Redesigning a minibinder against a DUF4116 domain protein

The target is a DUF4116 domain-containing protein from Clostridioides, and the sequence used may be just one domain of it.

Target sequence: MKYIKDQTEEMCLESIKQNPFTIYYVNEQLDEICREALRQNKNTIEYIKDKEKYLEEFDIKYLKKQGKVREVIAIKENEEWLFTVGCQFKMTKEKFIYRIHTDNGGFNLSLGINVHRKVYLNFLEQFD

Starting binder, 63 residues: DEYDFSEEEREALKEIAKAALENGDDDFDYAIFQFAKKFGKKNLSKLLSAYKLAKEYIKELKQ

This is the structural model for those sequences.
């Protein structure tokens, strides 16, 4: 009698080897599976549930979601820090600052919510 | 016609192929993943087929 499982560790590693963003579909994100996805592409961190475990090891800077403040992932590529916020993938610091000051992408600037902007700007100070 | 994708899905893969040619393929894996999310493709076989079809579109566009 043959049993078919939803996912095994071997199946997950094979999927990630083909495309590391398939980590999104992994039900149980075991440590070895997360590390393999991150080794192939650090941007897979967005889909790892236990992000904070891997930040220091992979040199990822992270602003945790706080109420209406969206999470921010910062990864250095080619000597430049790039920022991912929701569907805004790999923004430059300049573009992110522009977004913070405009009424766009869910930042809700038209309502004058300075608290959101200040949190993002404080986070960005570490990237001179 | 050996790929089981709708016309809408095929058009999306053609756009990914065009983007890869115009802007480089640094984010190709990510783009295919976003395609799979949008169209509910959770099967690894379907993800691989999407990859192959997009690669074929890249070759066609180079001709």
């Amino acid at each position: 009698m043959k049993y078919i499982k939803d996912q095994t560790e071997e199946m997950c590693l094979e999927s990630i080897k083909q495309n590391p963003f398939t980590i999104y579909y992994v039900n149980e994100q075991l440590d070895e599976i997360c590390r393999e996805a991150l080794r192939q592409n650090k941007n897979t961190i967005e889909y790892i549930k236990d992000k904070e475990k891997y930040l220091e090891e992979f040199d990822i800077k992270y602003l945790k979601k706080q109420g209406k403040v969206r999470e921010v992932i910062a990864i250095k590529e080619n000597e430049e820090w790039l920022f991912t916020v929701g569907c805004q993938f790999k923004m430059t610091k300049e573009k992110f600052i522009y977004r913070i000051h405009t009424d766009n992408g869910g930042f809700n600037l038209s309502l004058g919510i300075n608290v959101h902007r200040k949190v993002y700007l404080n986070f960005l100070e570490q990237f001179d | 016609d050996e790929y089981d994708f709708s016309e809408e899905e095929r058009e999306a893969l053609k756009e990914i192929a065009k983007a890869a040619l115009e802007n480089g393929d640094d984010d190709f894996d990510y783009a295919i993943f976003q395609f799979a999310k949008k169209f509910g493709k959770k099967n690894l076989s379907k993800l691989l087929s999407a990859y192959k079809l997009a690669k074929e579109y890249i070759k066609e566009l180079k001709q």

Everything below is computed, not measured: a structure prediction model supplies the complexes, and its rating of each interface decides whether an edit is called helpful, harmful or neutral.

The first candidate carries K41V/K42V, which swaps two neighboring lysines in the loop between the binder's helices 2 and 3 for valines. The starting binder has no reliably placed complex, so there are no trustworthy contacts to assign to either lysine. The candidate ranks about level with the start, which remains the running best. The valines have no dependable placement either. Two positive charges have gone and two small greasy side chains have arrived, and the prediction registers no real difference.

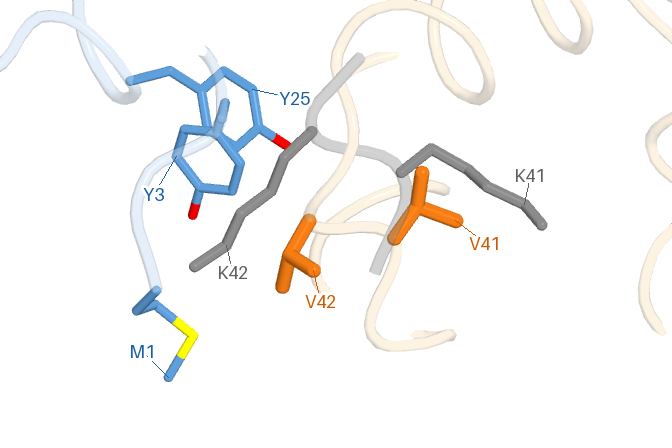
Close-up of K41V/K42V, with the old side chains in gray, the new ones in orange and the target's Met1, Tyr3 and Tyr25 in blue. Dashes in these pictures mark polar contacts in a single prediction; some don't hold up in repeat predictions, and the text doesn't count them.

The next candidate, again built on the start, is Y30I/L44Y. Position 30 is on helix 2 and position 44 on helix 3, and neither old side chain has a contact that can be trusted. The candidate ranks worse, so the start stays in place. The new pose is just as uncertain, so the contacts can't explain the drop. One edit removes an aromatic ring and the other adds one, and nothing here separates their effects.

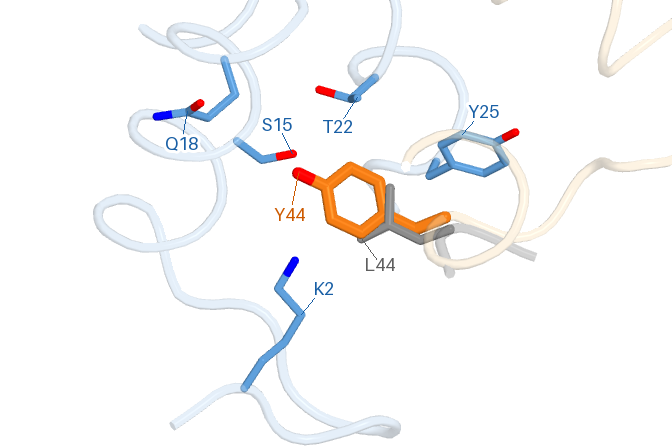
Close-up of L44Y, with the old binder laid onto the new pose and the target's Lys2, Ser15, Gln18, Thr22 and Tyr25 drawn.

D29Q/L47F follows, also on the start. It changes an acid on helix 2 to its neutral, slightly longer relative glutamine, and a leucine on helix 3 to phenylalanine. As before, the old residues have no dependable contacts. This candidate ranks better and becomes the running best. Now the complex is placed with confidence. Gln29 packs against the target's Asn19, Pro20 and Phe21, its backbone hydrogen-bonds to Asn19, and its side chain hydrogen-bonds to Asn41. Phe47 packs on Asn19, Phe21, Thr22 and Tyr25. A neutral polar group among asparagines and a larger ring beside aromatic residues both look suitable, but the gain belongs to the pair.

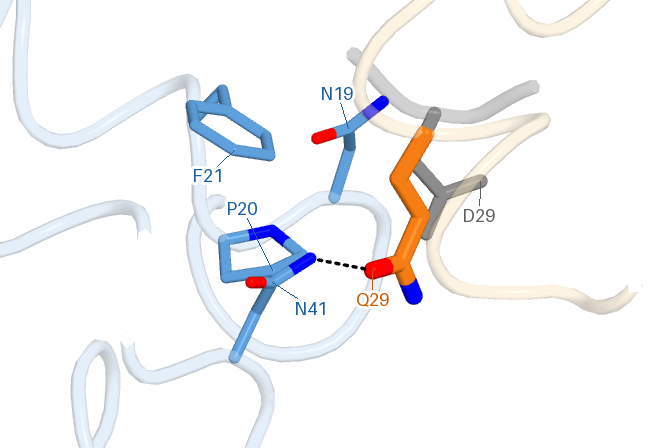
Close-up of D29Q, with the target's Asn19, Pro20, Phe21 and Asn41 drawn.

From this new running best, the next candidate makes one edit, D26N, near the beginning of helix 2. Asp26 packs on the target's Asn41. The candidate ranks far better and is carried forward. Oddly, Asn26 itself makes only slight contact with Asn41 and Lys90. Elsewhere, the binder's Lys37 and Lys41 now pack on Tyr24, while Lys41's backbone hydrogen bond to Tyr25, Leu44's packing on Ser15 and Tyr51's hydrogen bond to the backbone of Gln18 are lost. The contacts don't account for so large a gain. Removing a negative charge in a neighborhood that includes the target's Glu77 may be part of it.

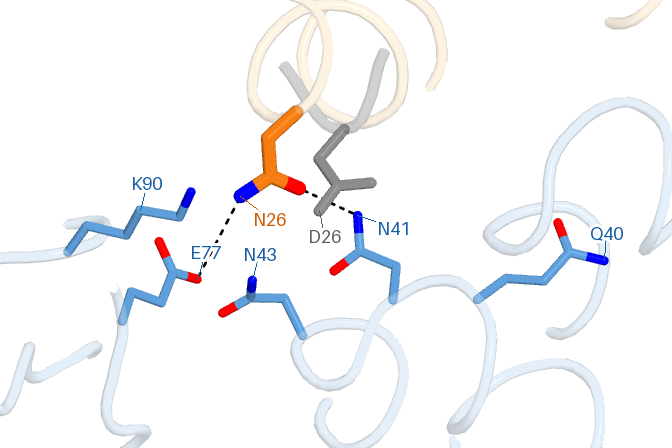
Close-up of D26N, with the target's Gln40, Asn41, Asn43, Glu77 and Lys90 drawn.

Y30R/L44F returns to positions 30 and 44, this time with a settled interface. Tyr30 packs on the target's Phe21 and Phe89, and Leu44 on Thr22 and Tyr25. The candidate ranks far worse, and the running best is kept. Confidence in the pose disappears, so neither new side chain has contacts worth reading. Arginine puts a charge where an aromatic ring had been resting on two phenylalanines, a likely source of trouble, though the added bulk of Phe44 can't be cleared.

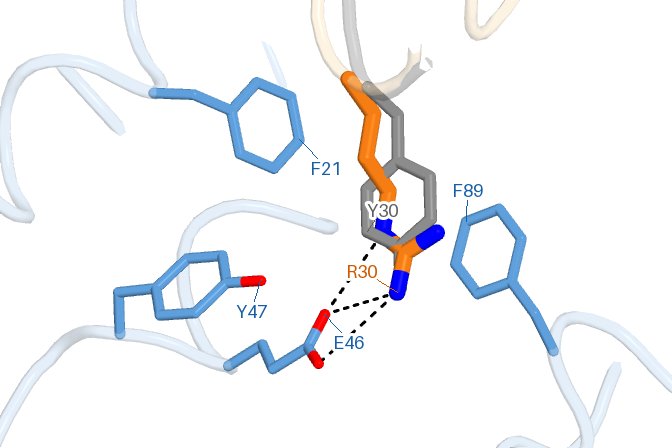
Close-up of Y30R, with the target's Phe21, Glu46, Tyr47 and Phe89 drawn.

The next candidate is L44D/L48I, both on helix 3. Leu44 packs on the target's Thr22 and Tyr25, and Leu48 on Gln18 and Thr22. It ranks far worse and is set aside. Asp44 keeps Tyr25 but loses Thr22, whereas Ile48 keeps both its partners and adds Ser15. Farther away, Gln34 loses its hydrogen bond to Tyr47, and Lys37 and Lys41 leave Tyr24. A charged acid is probably a poor replacement for a greasy side chain at 44, but the pair alone can't prove that.

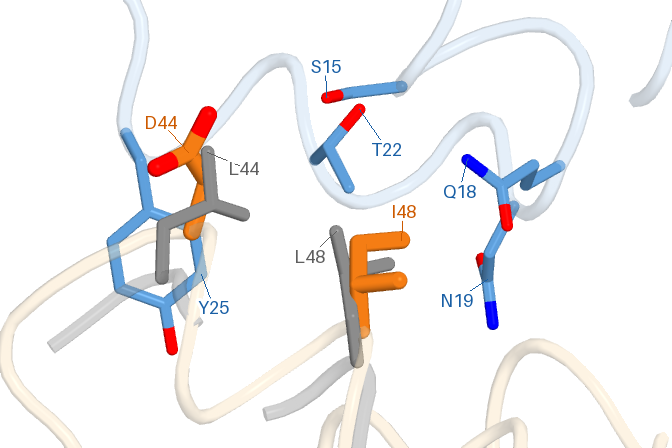
Close-up of L44D/L48I, with the target's Ser15, Gln18, Asn19, Thr22 and Tyr25 drawn.

N26E/Q34K alters two polar residues on helix 2. Asn26 lightly touches the target's Asn41 and Lys90, and Gln34 hydrogen-bonds to Tyr47. The candidate ranks far worse, leaving the running best unchanged. Glu26 does pack on Asn41, but it brings a negative charge close to the target's own negative Glu77. Lys34 has no lasting contact, so the bond to Tyr47 is gone. Repulsion at 26 is a reasonable suspect, and the lost bond at 34 is another.

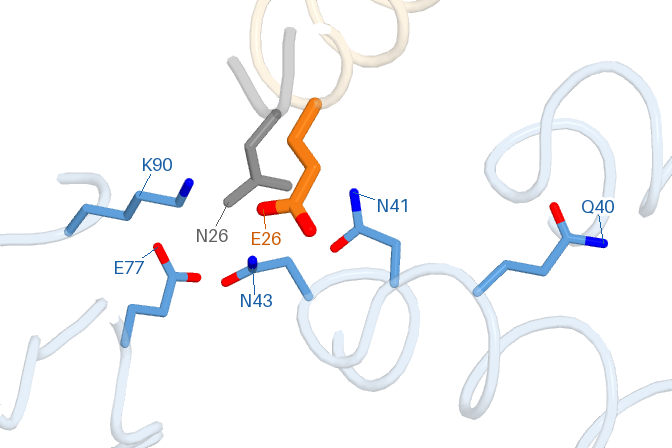
Close-up of N26E, with the target's Gln40, Asn41, Asn43, Glu77 and Lys90 drawn.

With N26Q/K37Q, position 26 stays neutral but gets a longer side chain, and a lysine later on helix 2 loses its charge. Asn26 has its light contacts with Asn41 and Lys90, and Lys37 packs on Tyr24. The candidate ranks worse and is not adopted. Gln26 actually gains ground, packing on Asn41 with a backbone hydrogen bond to it, and Gln37 still packs on Tyr24. The losses are elsewhere: Gln34's hydrogen bond to Tyr47 and Lys41's packing on Tyr24. The local contacts don't show which edit is to blame.

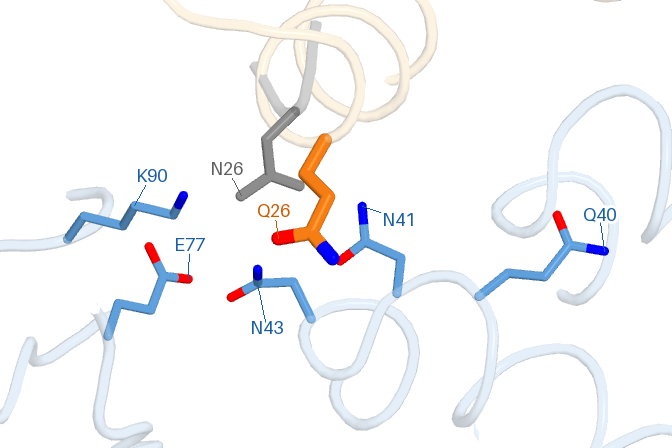
Close-up of N26Q, with the target's Gln40, Asn41, Asn43, Glu77 and Lys90 drawn.

N26F tests an aromatic ring at the same place, alone. The old asparagine is the same light neighbor of Asn41 and Lys90. The candidate ranks far worse, and the running best holds. Phe26 finds no steady partner on the target. Asp27 picks up a hydrogen bond to Asn41, but Gln34 loses Tyr47, and Lys37 and Lys41 lose Tyr24. A large greasy ring with nothing to pack against, in a polar neighborhood, plausibly explains the fall.

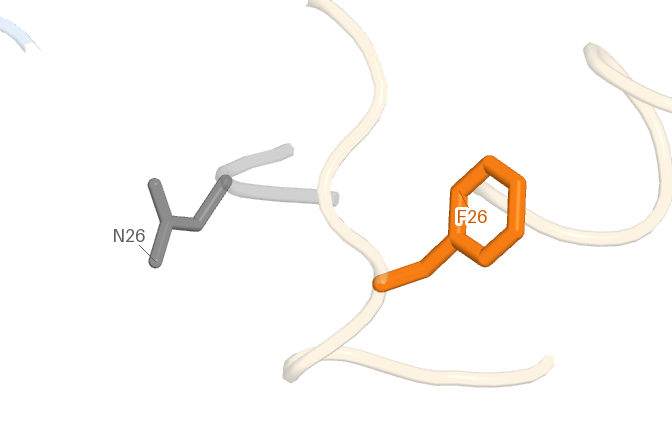
Close-up of N26F, with the old binder laid onto the new pose and no target residue close enough to be drawn.

D27N/Y30F makes two small changes on helix 2. Asp27 forms a salt bridge with the target's Lys90, and Tyr30 packs on Phe21 and Phe89. The candidate ranks far worse and goes no further. Phe30 keeps the packing of the tyrosine it replaces, but Asn27 has no steady contact, so nothing takes the place of the salt bridge. The hydrogen bonds from Gln29 to Asn41 and from Gln34 to Tyr47 also vanish. The empty spot at 27 may contribute, as may the hydroxyl missing from 30; the two aren't separated.

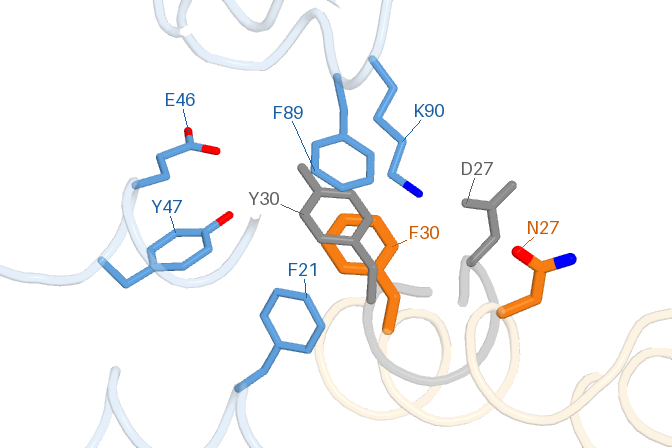
Close-up of D27N/Y30F, with the target's Phe21, Glu46, Tyr47, Phe89 and Lys90 drawn.

A36S/K41Q pairs a small residue on helix 2 with the loop lysine. Ala36 just grazes the target's Tyr25, and Lys41 packs on Tyr24. The candidate ranks far worse and is dropped. Ser36 grazes Tyr25 as the alanine did, while Gln41 trades its packing for a backbone hydrogen bond to Tyr25. Gln29 and Gln34 lose their hydrogen bonds to Asn41 and Tyr47, and Lys37 leaves Tyr24. Those losses fit a weaker predicted interface, but why such modest edits would cause them is unclear.

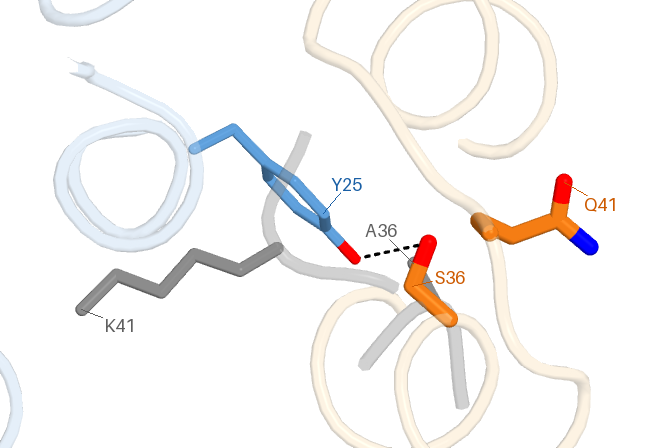
Close-up of A36S/K41Q, with the old binder laid onto the new pose and the target's Tyr25 drawn.

N26Q/I32T brings glutamine back to 26, now alongside a change at 32, also on helix 2. Asn26 has only its light contacts, and Ile32 has no steady contact with the target. The candidate ranks better and becomes the running best. Gln26 packs on Asn41, its side chain hydrogen-bonds to the backbone of Gln40, and its own backbone hydrogen-bonds to Asn41. Thr32 hydrogen-bonds to Asn19. Replacing an idle greasy residue with a polar one probably suits Asn19, but the credit is shared. Since N26Q ranked worse beside K37Q, its effect seems to depend on its company.

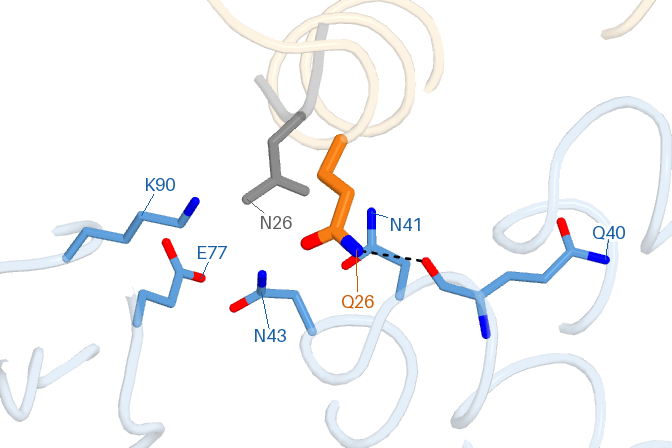
Close-up of N26Q, with the target's Gln40, Asn41, Asn43, Glu77 and Lys90 drawn.

D27Y acts alone on the new running best. Asp27 still holds its salt bridge with the target's Lys90. The candidate ranks better and is carried forward. Tyr27 gives up the salt bridge and packs on Phe89 instead. Next to it, Gln26 gains a hydrogen bond to Lys90, and Tyr30 extends its packing to Asn43 and Thr84. Thr32 loses its bond to Asn19, and Leu44 its packing on Ser15. Ring against ring at Phe89 appears to be worth more here than the charge pair.

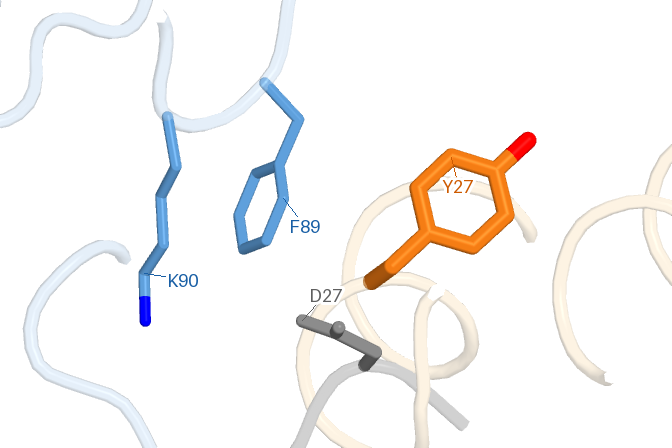
Close-up of D27Y, with the target's Phe89 and Lys90 drawn.

Q29W/F33T changes two residues in the middle of helix 2. Gln29 packs on Asn19, Pro20 and Phe21 and hydrogen-bonds to Asn41, while Phe33 packs on Phe21, Tyr24, Tyr25 and Tyr47. The candidate ranks far worse, and the running best stands. No trustworthy pose remains, so the new contacts can't be read. Threonine is much too small to replace a ring that meets four aromatic residues, a probable cause, although the bulky Trp29 may do harm as well.

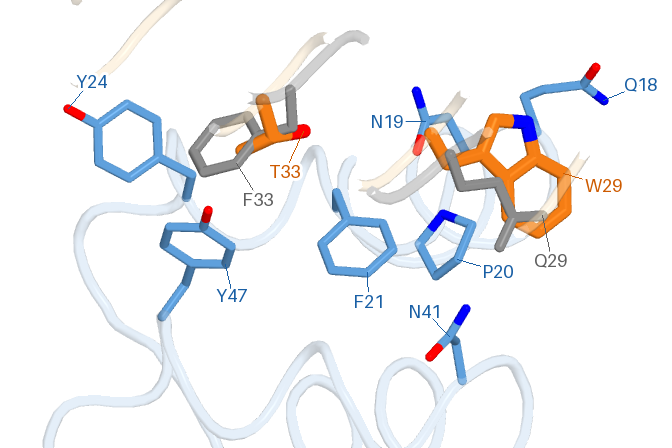
Close-up of Q29W/F33T, with the target's Gln18, Asn19, Pro20, Phe21, Tyr24, Asn41 and Tyr47 drawn.

F33P/K37Y revisits position 33 and pairs it with 37, one helical turn later. Phe33 has the same four aromatic partners, and Lys37 now packs on the target's Tyr47. The candidate ranks far worse and is rejected. Pro33 keeps Phe21 and Tyr47 but loses Tyr24 and Tyr25, and Tyr37 merely brushes Tyr24. Tyr30 gains a hydrogen bond to Glu46, which doesn't make up the difference. Losing the ring at 33 is again the likely problem, with Tyr37 a possible accomplice.

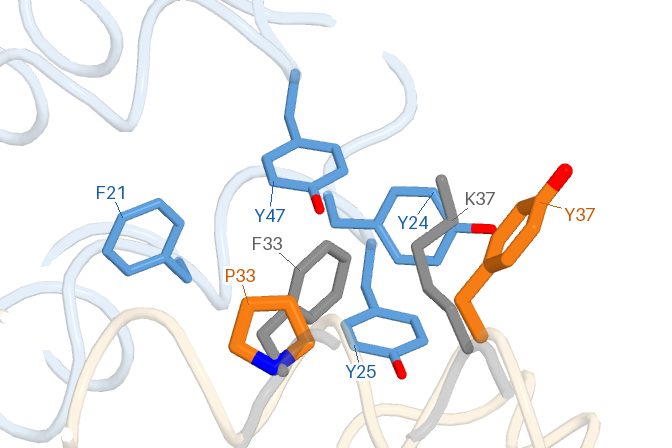
Close-up of F33P/K37Y, with the target's Phe21, Tyr24, Tyr25 and Tyr47 drawn.

Q29D puts the starting binder's aspartate back at 29, on its own. Gln29 has its packing on Asn19, Pro20 and Phe21 and its hydrogen bond to Asn41. The candidate ranks worse, so glutamine stays. Asp29 keeps all the packing and gains a backbone hydrogen bond to Asn19, but the side chain's bond to Asn41 is lost, as are Gln26's backbone bond to Asn41 and Tyr30's packing on Asn43. The neutral amide seems to suit Asn41 better than a charged acid does.

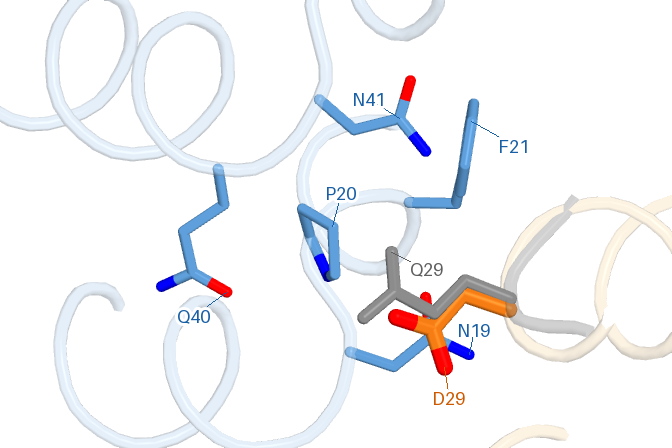
Close-up of Q29D, with the target's Asn19, Pro20, Phe21, Gln40 and Asn41 drawn.

L48I repeats an earlier helix 3 edit without a companion. Leu48 packs on the target's Gln18 and Thr22. The candidate ranks about level, and the running best is retained. Ile48 packs on the same two residues, as might be expected from a side chain of equal size and greasiness. This also makes L44D the likelier culprit in the earlier pair, though that test was made on a different background.

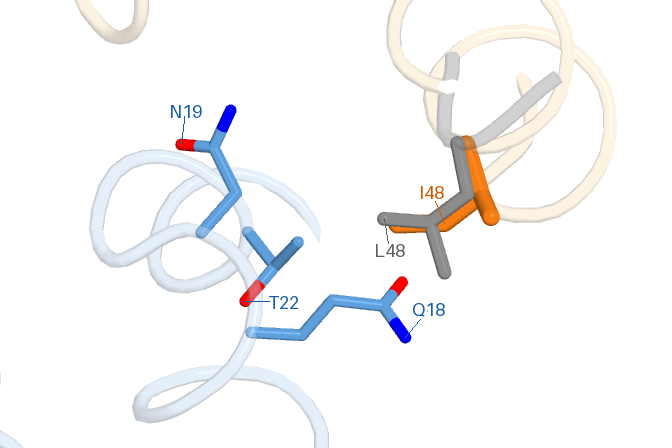
Close-up of L48I, with the target's Gln18, Asn19 and Thr22 drawn.

The overall best is therefore the candidate that introduced D27Y. It differs from the start by D26Q/D27Y/D29Q/I32T/L47F, ranks far better than the start, and has a confidently predicted interface.

Final binder: DEYDFSEEEREALKEIAKAALENGDQYFQYATFQFAKKFGKKNLSKFLSAYKLAKEYIKELKQ

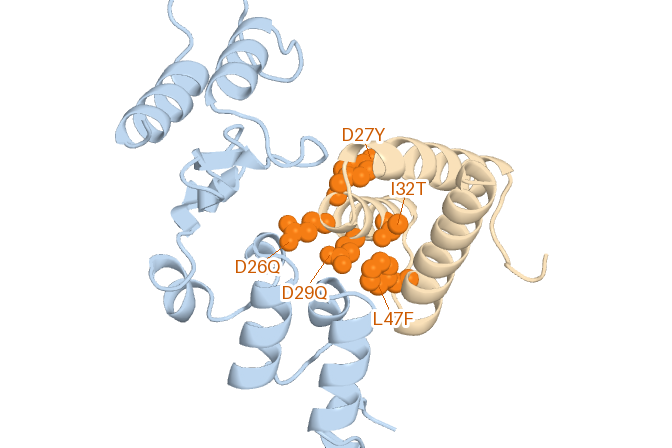
The whole final complex, with the target in pale blue, the binder in pale orange and the side chains that differ from the start as orange spheres.

What the predictions favor for this target is a greasy, ring-rich center with neutral polar groups around it. At the center is Phe33, set among Phe21, Tyr24, Tyr25 and Tyr47; both replacements without a ring rank far worse, though each had a companion edit. Tyr30 sits beside Phe21 and Phe89, and every change there accompanies a drop, even the one to phenylalanine, so tyrosine is the safe choice. Tyr27 adds a ring against Phe89, and that gain is isolated.

On helix 3, position 44 favors leucine: tyrosine, phenylalanine and aspartate all appear in candidates that rank worse, always in pairs. Position 48 accepts leucine or isoleucine. Phe47 packs well, but its share of the early gain was never separated from that of Gln29.

Around Asn19, Gln40 and Asn41, the predictions favor uncharged polar side chains. Glutamine at 29 beats aspartate in a direct test. At 26, asparagine clearly beats aspartate and phenylalanine, while glutamine does well or badly depending on its partner edit. Gln34, bonded to Tyr47, is best left alone, as are Lys37 and Lys41 once the interface has formed, though no edit at these three was tested singly. The benefit of Thr32 is also unresolved.

The things to avoid are extra negative charge near Glu77, charged side chains in the greasy center, and large rings where the target offers them nothing to pack against.